Client: My target is hemagglutinin from Pseudomonadota, possibly a single domain: MNDTDAVNYAQLKRSVEEANTYTDQKMGEMNSKIKGVENKMSGGIASAMAMAGLPQAYAPGANMTSIAGGTFNGESAVAIGVSMVSESGGWVYKLQGTSNSQGDYSAAIGAGFQW

The starting minibinder is: ESEEEILRRLFKMQGRNTLLFARSSLAEIREEEDREKARKKAEVKHRIFSGLYKLMRFYFEVFGDRELEEEFREVYEEFKRELAQ

Here is the predicted structure of the unmutated complex.
């Protein structure tokens, strides 16, 4: 091996080591992002579970305020809802809001007719 | 009753319900004797209340319920004071 071959080999080895280091760094960054996404999704599921747990008013002319909680994979949420039933009893309206441990929030509104 | 009046009533009730949750949360924080545990409660409850407060912004902007909005602002400042301890 002459001096030129030794320098070219050293350059190749250094380039491979740099590529491996870069790859390891990027894999670590990716894993952290994946965990962050998992936590955000878990918070969203907790929010949906909390909203699903909200009771609603049933009697004609009745109003209801409600609260429910939800938890999923270490994340938690609170949902707060209100509902009202028309005097005839035929229409039910509701508004729901939720906030979770990830700092995300969402709302839902609904109306239904029953006979 | 018009769709507008139904929506106004729903949001008004939701705002009152939200304030009840928030004021109850503040009482729980203030009653907690363990200062570290109280701070952790305040952090979680403030984050939750902040989200619920943001959901009410449509109502405050569209229906102009300034009295209820001021109550929300006052409670929000109370949370900030608890977090500063």
């Amino acid at each position: 091996m002459n001096d030129t071959d030794a320098v070219n080999y050293a350059q190749l080895k250094r380039s491979v080591e740099e590529a491996n280091t870069y790859t390891d760094q990027k894999m670590g960054e990716m894993n952290s992002k994946i965990k962050g996404v998992e936590n955000k999704m878990s918070g969203g599921i907790a929010s949906a579970m909390a909203m699903a747990g909200l009771p609603q008013a049933y009697a004609p002319g009745a109003n209801m305020t409600s609260i429910a909680g939800g938890t999923f994979n270490g994340e938690s949420a609170v949902a707060i809802g209100v509902s009202m039933v028309s005097e005839s009893g035929g229409w039910v309206y509701k508004l729901q809001g939720t906030s979770n441990s990830q700092g995300d929030y969402s709302a839902a509104i609904g109306a239904g007719f029953q006979w | 009753e018009s769709e507008e009046e139904i929506l106004r009533r729903l949001f008004k009730m939701q705002g009152r319900n939200t304030l009840l949750f928030a004021r109850s949360s503040l009482a729980e924080i203030r009653e907690e004797e363990d200062r570290e545990k109280a701070r952790k409660k305040a952090e979680v409850k403030h984050r939750i209340f902040s989200g619920l407060y943001k959901l009410m912004r449509f109502y405050f902007e569209v229906f102009g319920d300034r009295e209820l909005e001021e109550e929300f602002r006052e409670v929000y400042e109370e949370f900030k004071r608890e977090l500063a301890q």

How does it sit?

Consultant: Two helices lie against the target's strands. The first covers target I80, V82, M84 and L95; the second reaches target G97, S99 and Y105. All structures and outcomes here are computed, with nothing measured.

Client: What about F to Y at position 11 with N to H at position 17? Binder F11 touches target L95, while N17 hydrogen-bonds to the target backbone at S66 and G81.

Consultant: Predicted binding is about unchanged, so the starting design remains the incumbent, our best so far. Y11 still touches target L95, and H17 keeps the bond to target S66 but loses the one to G81.

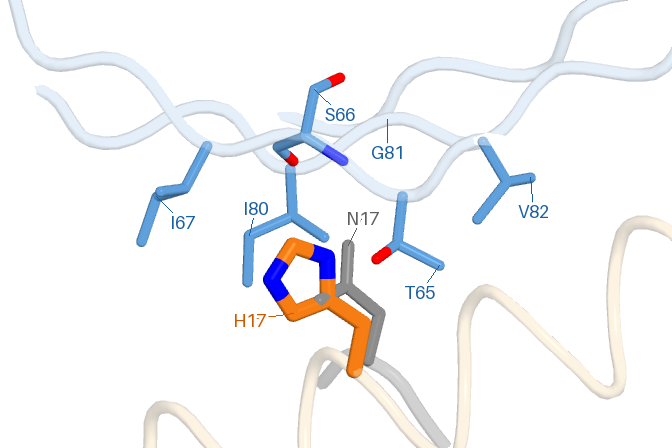
N to H at position 17, with the old side chain gray, the new orange, and target residues including S66 and G81 blue. Dashes in these pictures mark polar contacts in a single prediction; some don't hold up in repeat predictions, and the text doesn't count them.

Client: Suppose N to H at position 17 comes with G to S at position 51 and L to V at position 52? G51 grazes target S99 and Y105; L52 rests against target I80, T98 and S99.

Consultant: The predicted effect is strongly negative, and no reliable pose emerges. Since H17 is tolerated in the previous variant, suspicion falls on the second helix's mutations.

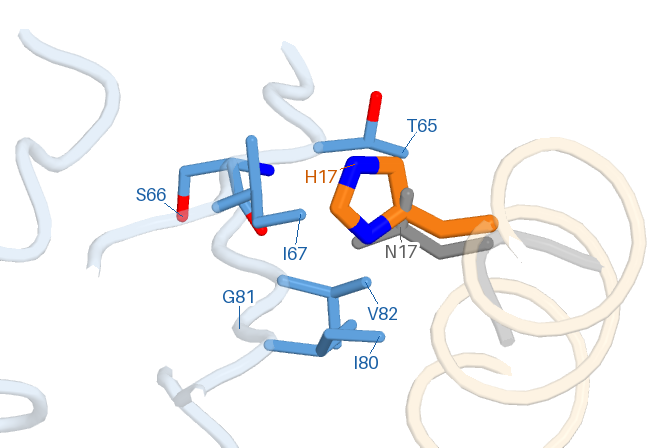
N to H at position 17, overlaid on the incumbent's pose near target T65, S66 and I80.

Client: And I to L at position 6 with L to I at position 10? Both touch target M84 and Y93, and L10 also reaches target V82, K94 and L95.

Consultant: This variant is predicted to bind far more weakly. Both positions lose target Y93, and I10 keeps only target M84 and L95. These side chains are isomers, so shape probably matters beyond hydrophobicity.

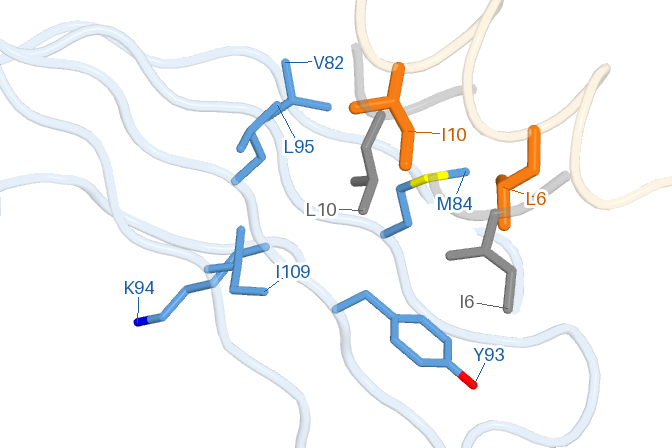
I to L at position 6 and L to I at position 10, beside target M84, Y93 and L95.

Client: How about N to D at position 17, that backbone-bonding site, with L to I at position 55? L55 contacts target G97, Y105 and S106.

Consultant: The pair is predicted to destabilize the complex severely, leaving its arrangement uncertain. Aspartate's charge may be costly against the strands, or isoleucine's branching may fit poorly.

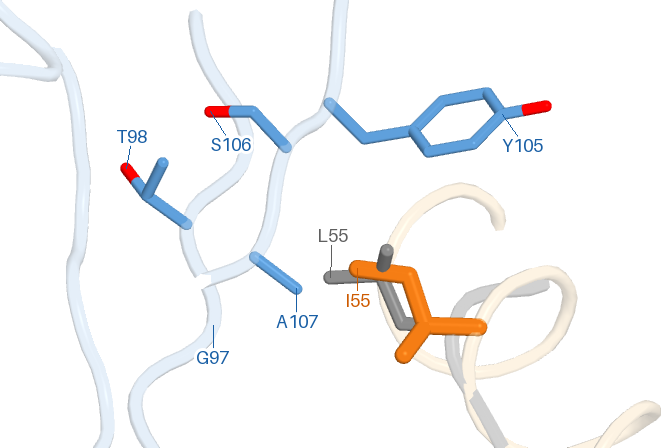
L to I at position 55, overlaid on the incumbent's pose near target G97, Y105 and S106.

Client: What of I to P at position 6 with Q to F at position 14? I6 touches target M84 and Y93; Q14 bonds to the target's I80 backbone and touches its V82 and L95.

Consultant: The predicted effect is negative. P6 loses target Y93, while F14 gives up the hydrogen bond and reaches target G97. Proline may disturb the helix, though this pair cannot separate the causes.

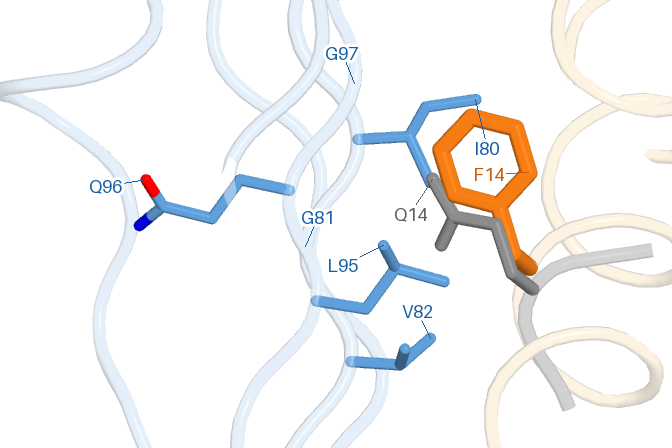
Q to F at position 14, among target I80, V82, L95 and G97.

Client: Take L to I at position 7 with R to M at position 9. L7 only brushes target I109, and R9 leans on target M84.

Consultant: Much weaker binding is predicted, with no dependable placement. Those modest original contacts don't explain so large a loss.

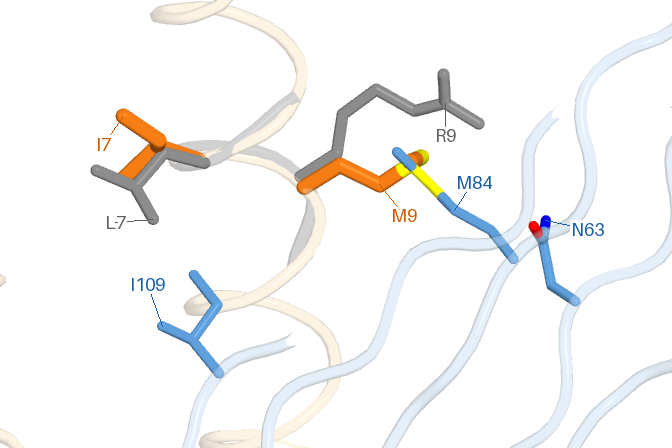
L to I at position 7 and R to M at position 9, overlaid on the incumbent's pose near target M84 and I109.

Client: And R to N at position 9, beside target M84, with L to R at position 52, against target I80, T98 and S99?

Consultant: That is predicted to destabilize the complex greatly, and the pose is unresolved. Burying a charge near target I80 could be costly, as could losing binder R9.

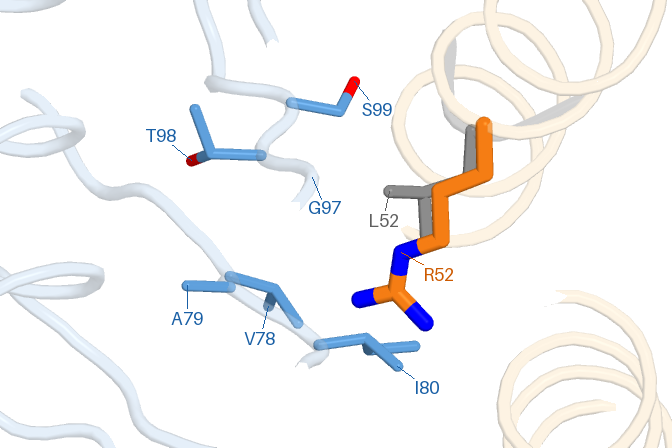
L to R at position 52, overlaid on the incumbent's pose near target I80, T98 and S99.

Client: What about Q to S at position 14 with L to Y at position 55? The originals sit by target I80 and Y105, respectively.

Consultant: The variant is predicted to bind more weakly. S14 touches only target V82, and Y55 leaves target Y105 and S106 for L95, Q96 and A107. Serine may be too short, or tyrosine too bulky for leucine's place.

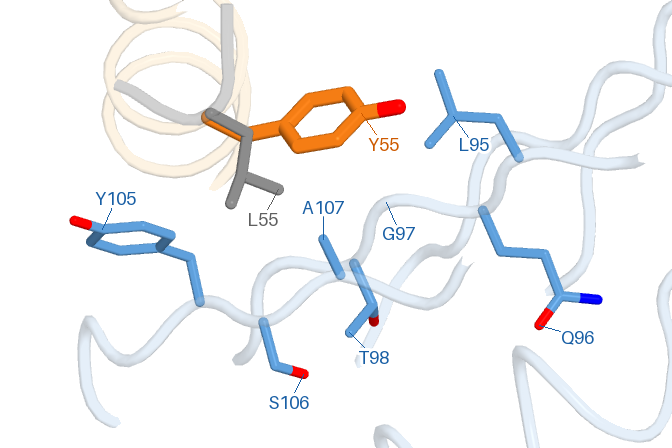
L to Y at position 55, near target G97, Y105 and A107.

Client: Consider I to V at position 48 with L to M at position 55. I48 touches target V78 and S99, its backbone bonding to the latter; L55 meets target Y105.

Consultant: Here the predicted effect is negative. V48 loses target S99, and M55 shifts from target Y105 toward L95 and A107. Either change in fit could be responsible.

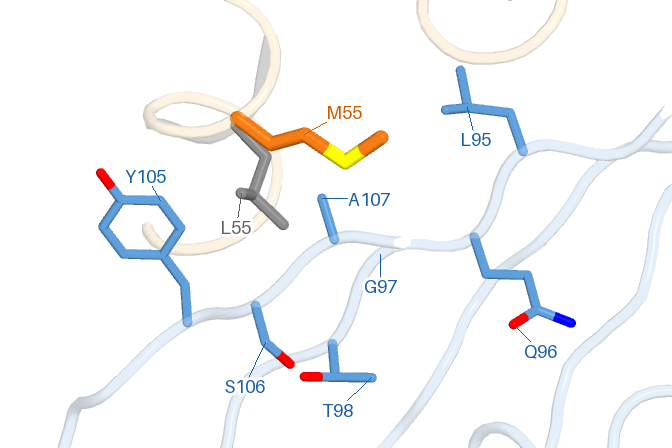
L to M at position 55, near target L95, Y105 and A107.

Client: What if L to Y at position 55 accompanies R to A at position 57? L55 rests on target Y105, which R57 merely skims.

Consultant: This is predicted to destabilize the complex. Y55 touches target G97 and A107, and A57 has no lasting contact. Every replacement of L55 with a resolved pose loses target Y105 and S106, suggesting leucine suits that spot.

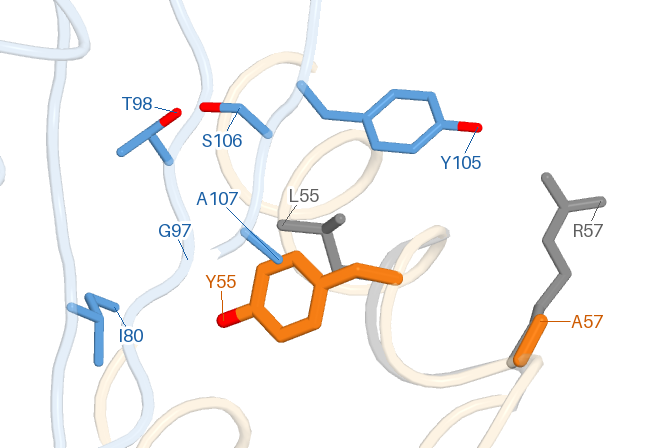
L to Y at position 55 and R to A at position 57, near target G97, Y105 and A107.

Client: How about N to A at position 17 with R to K at position 47? N17 bonds to the target backbone at S66 and G81, and R47 does so at S101.

Consultant: The predicted effect is positive, making this the incumbent. K47 preserves arginine's contacts, while A17 touches only target T65. The contacts don't explain the gain; alanine's preference for helices might outweigh the lost bonds.

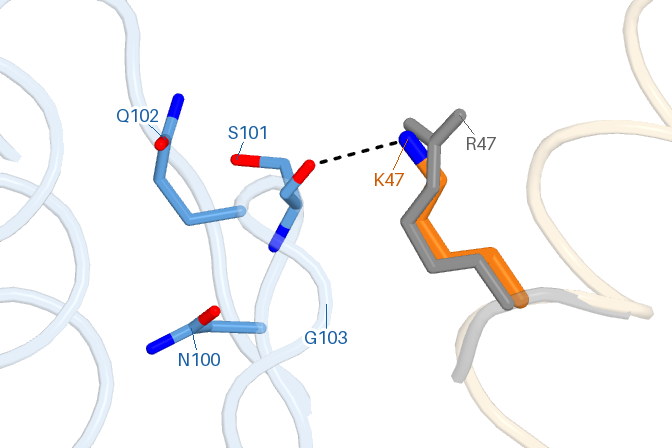
R to K at position 47, beside target S101 and G103.

Client: From there, what about Q to F at position 14 with K to L at position 47? Both originals bond to the target backbone, at I80 and S101 respectively.

Consultant: This variant is predicted to bind more tightly, and both mutations carry forward. Both bonds disappear, but L47 still touches target S101 and G103, and F14 covers target I80, V82, L95 and G97. A ring plausibly suits that hydrophobic patch, so its earlier setback may reflect the accompanying proline, although F14 is never tested alone.

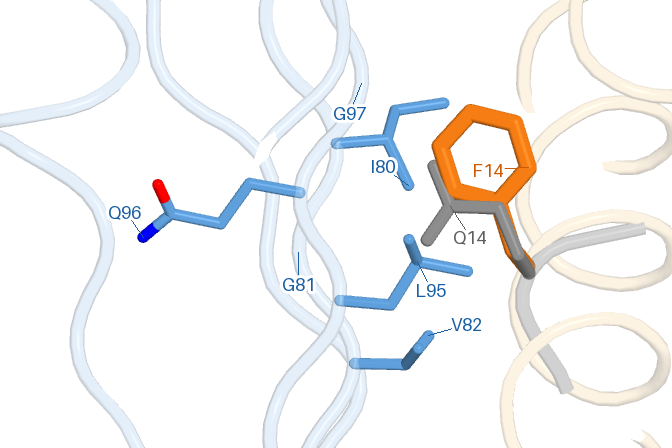
Q to F at position 14, against target I80, V82, L95 and G97.

Client: And L to V at position 52 with K to G at position 54? L52 now touches target T98 and S99, and K54 lies against target Y105.

Consultant: The predicted effect is sharply negative. Neither new residue holds a steady contact. Valine may lack reach, consistent with its earlier appearance, while glycine removes a side chain and may loosen the helix.

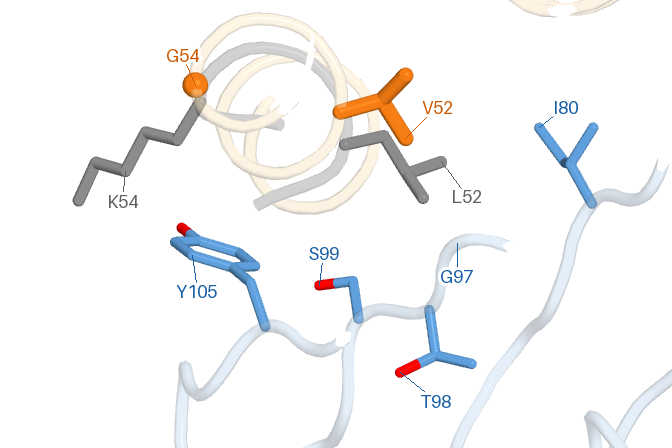
L to V at position 52 and K to G at position 54, near target T98, S99 and Y105.

Client: What of L to Q at position 47, G to N at position 51 and L to F at position 52? L47 contacts target S101 and G103, G51 grazes target S99 and Y105, and L52 meets target T98 and S99.

Consultant: Together they are predicted to stabilize the complex, giving a new incumbent. Q47 makes little contact, but N51 hydrogen-bonds to target S99 and touches its Y105, while F52 spans target I80, G97 and T98. Fuller packing probably helps, though no single mutation can take the credit.

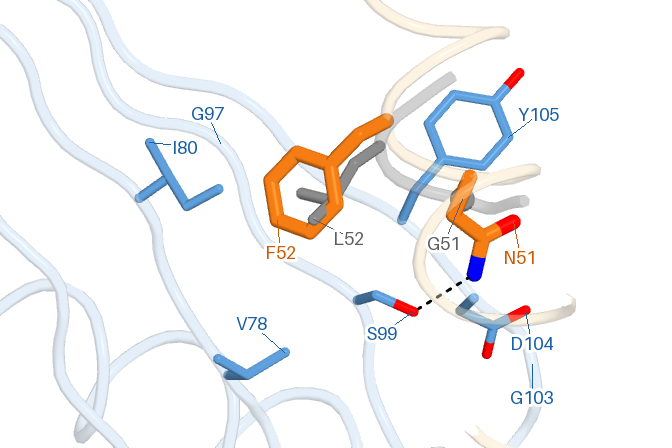
G to N at position 51 and L to F at position 52, beside target I80, S99 and Y105.

Client: Consider I to T at position 6 with F to A at position 21. I6 touches target M84 and Y93; F21 touches target I67 and I80.

Consultant: The predicted effect is roughly neutral, so the incumbent stays. T6, branched like isoleucine, keeps both contacts. A21 hardly reaches target I80, suggesting the ring is dispensable here.

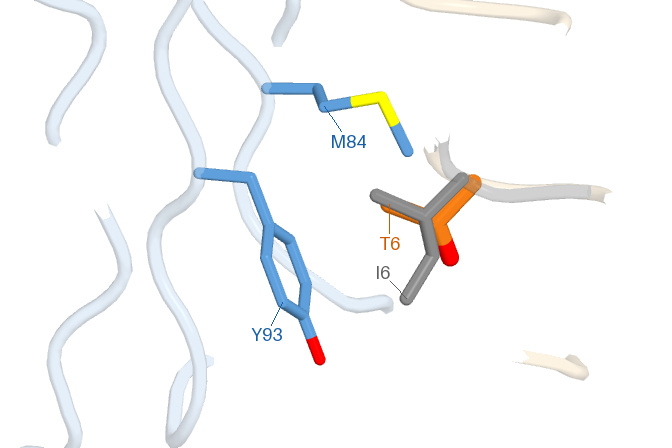
I to T at position 6, beside target M84 and Y93.

Client: What about L to H at position 10, F to R at position 21 and I to L at position 48? Their target contacts include L95, I67 and V78, respectively.

Consultant: That variant is predicted to bind far more weakly, without a trustworthy pose. Polar groups may be poorly accommodated on these hydrophobic patches, and altered branching at position 48 could contribute.

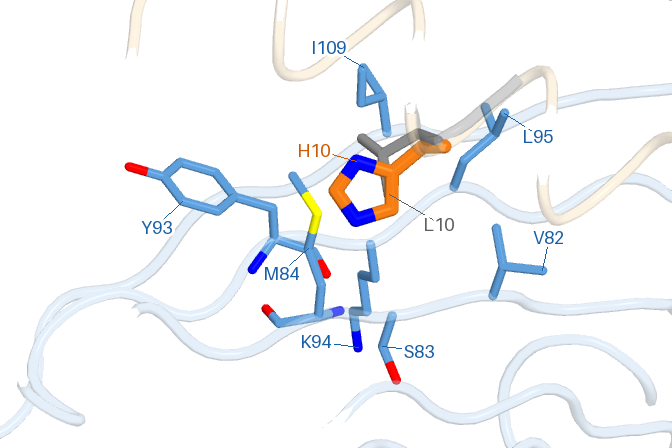
L to H at position 10, overlaid on the incumbent's pose near target M84, Y93 and L95.

Client: Which design comes out best overall?

Consultant: The incumbent carrying F14, A17, Q47, N51 and F52, predicted to bind far more tightly than the start: ESEEEILRRLFKMFGRATLLFARSSLAEIREEEDREKARKKAEVKHQIFSNFYKLMRFYFEVFGDRELEEEFREVYEEFKRELAQ

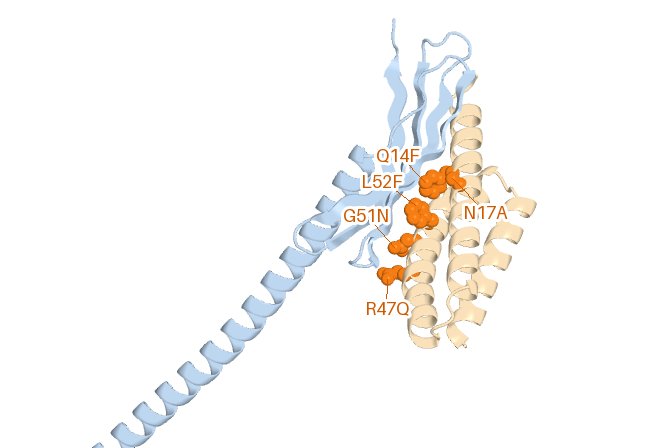
The whole complex, with the target pale blue, the binder pale orange and side chains differing from the start as orange spheres.

Client: So what does this target want from a binder?

Consultant: The predictions favor well-fitted hydrophobic side chains across its strands: binder L10 by target M84 and Y93, rings at positions 14 and 52 around target I80 and G97, I48 against target V78, and L55 against target Y105. They also favor designs with a small residue at position 17 and a hydrogen-bonding partner for target S99 at position 51. Position 47 appears permissive.

Since the mutations come in groups, the cautions are inferences: avoid proline or glycine substitutions in these helices, valine or arginine at position 52, and replacing binder R9, L10, I48 or L55, even where the substitute looks similar.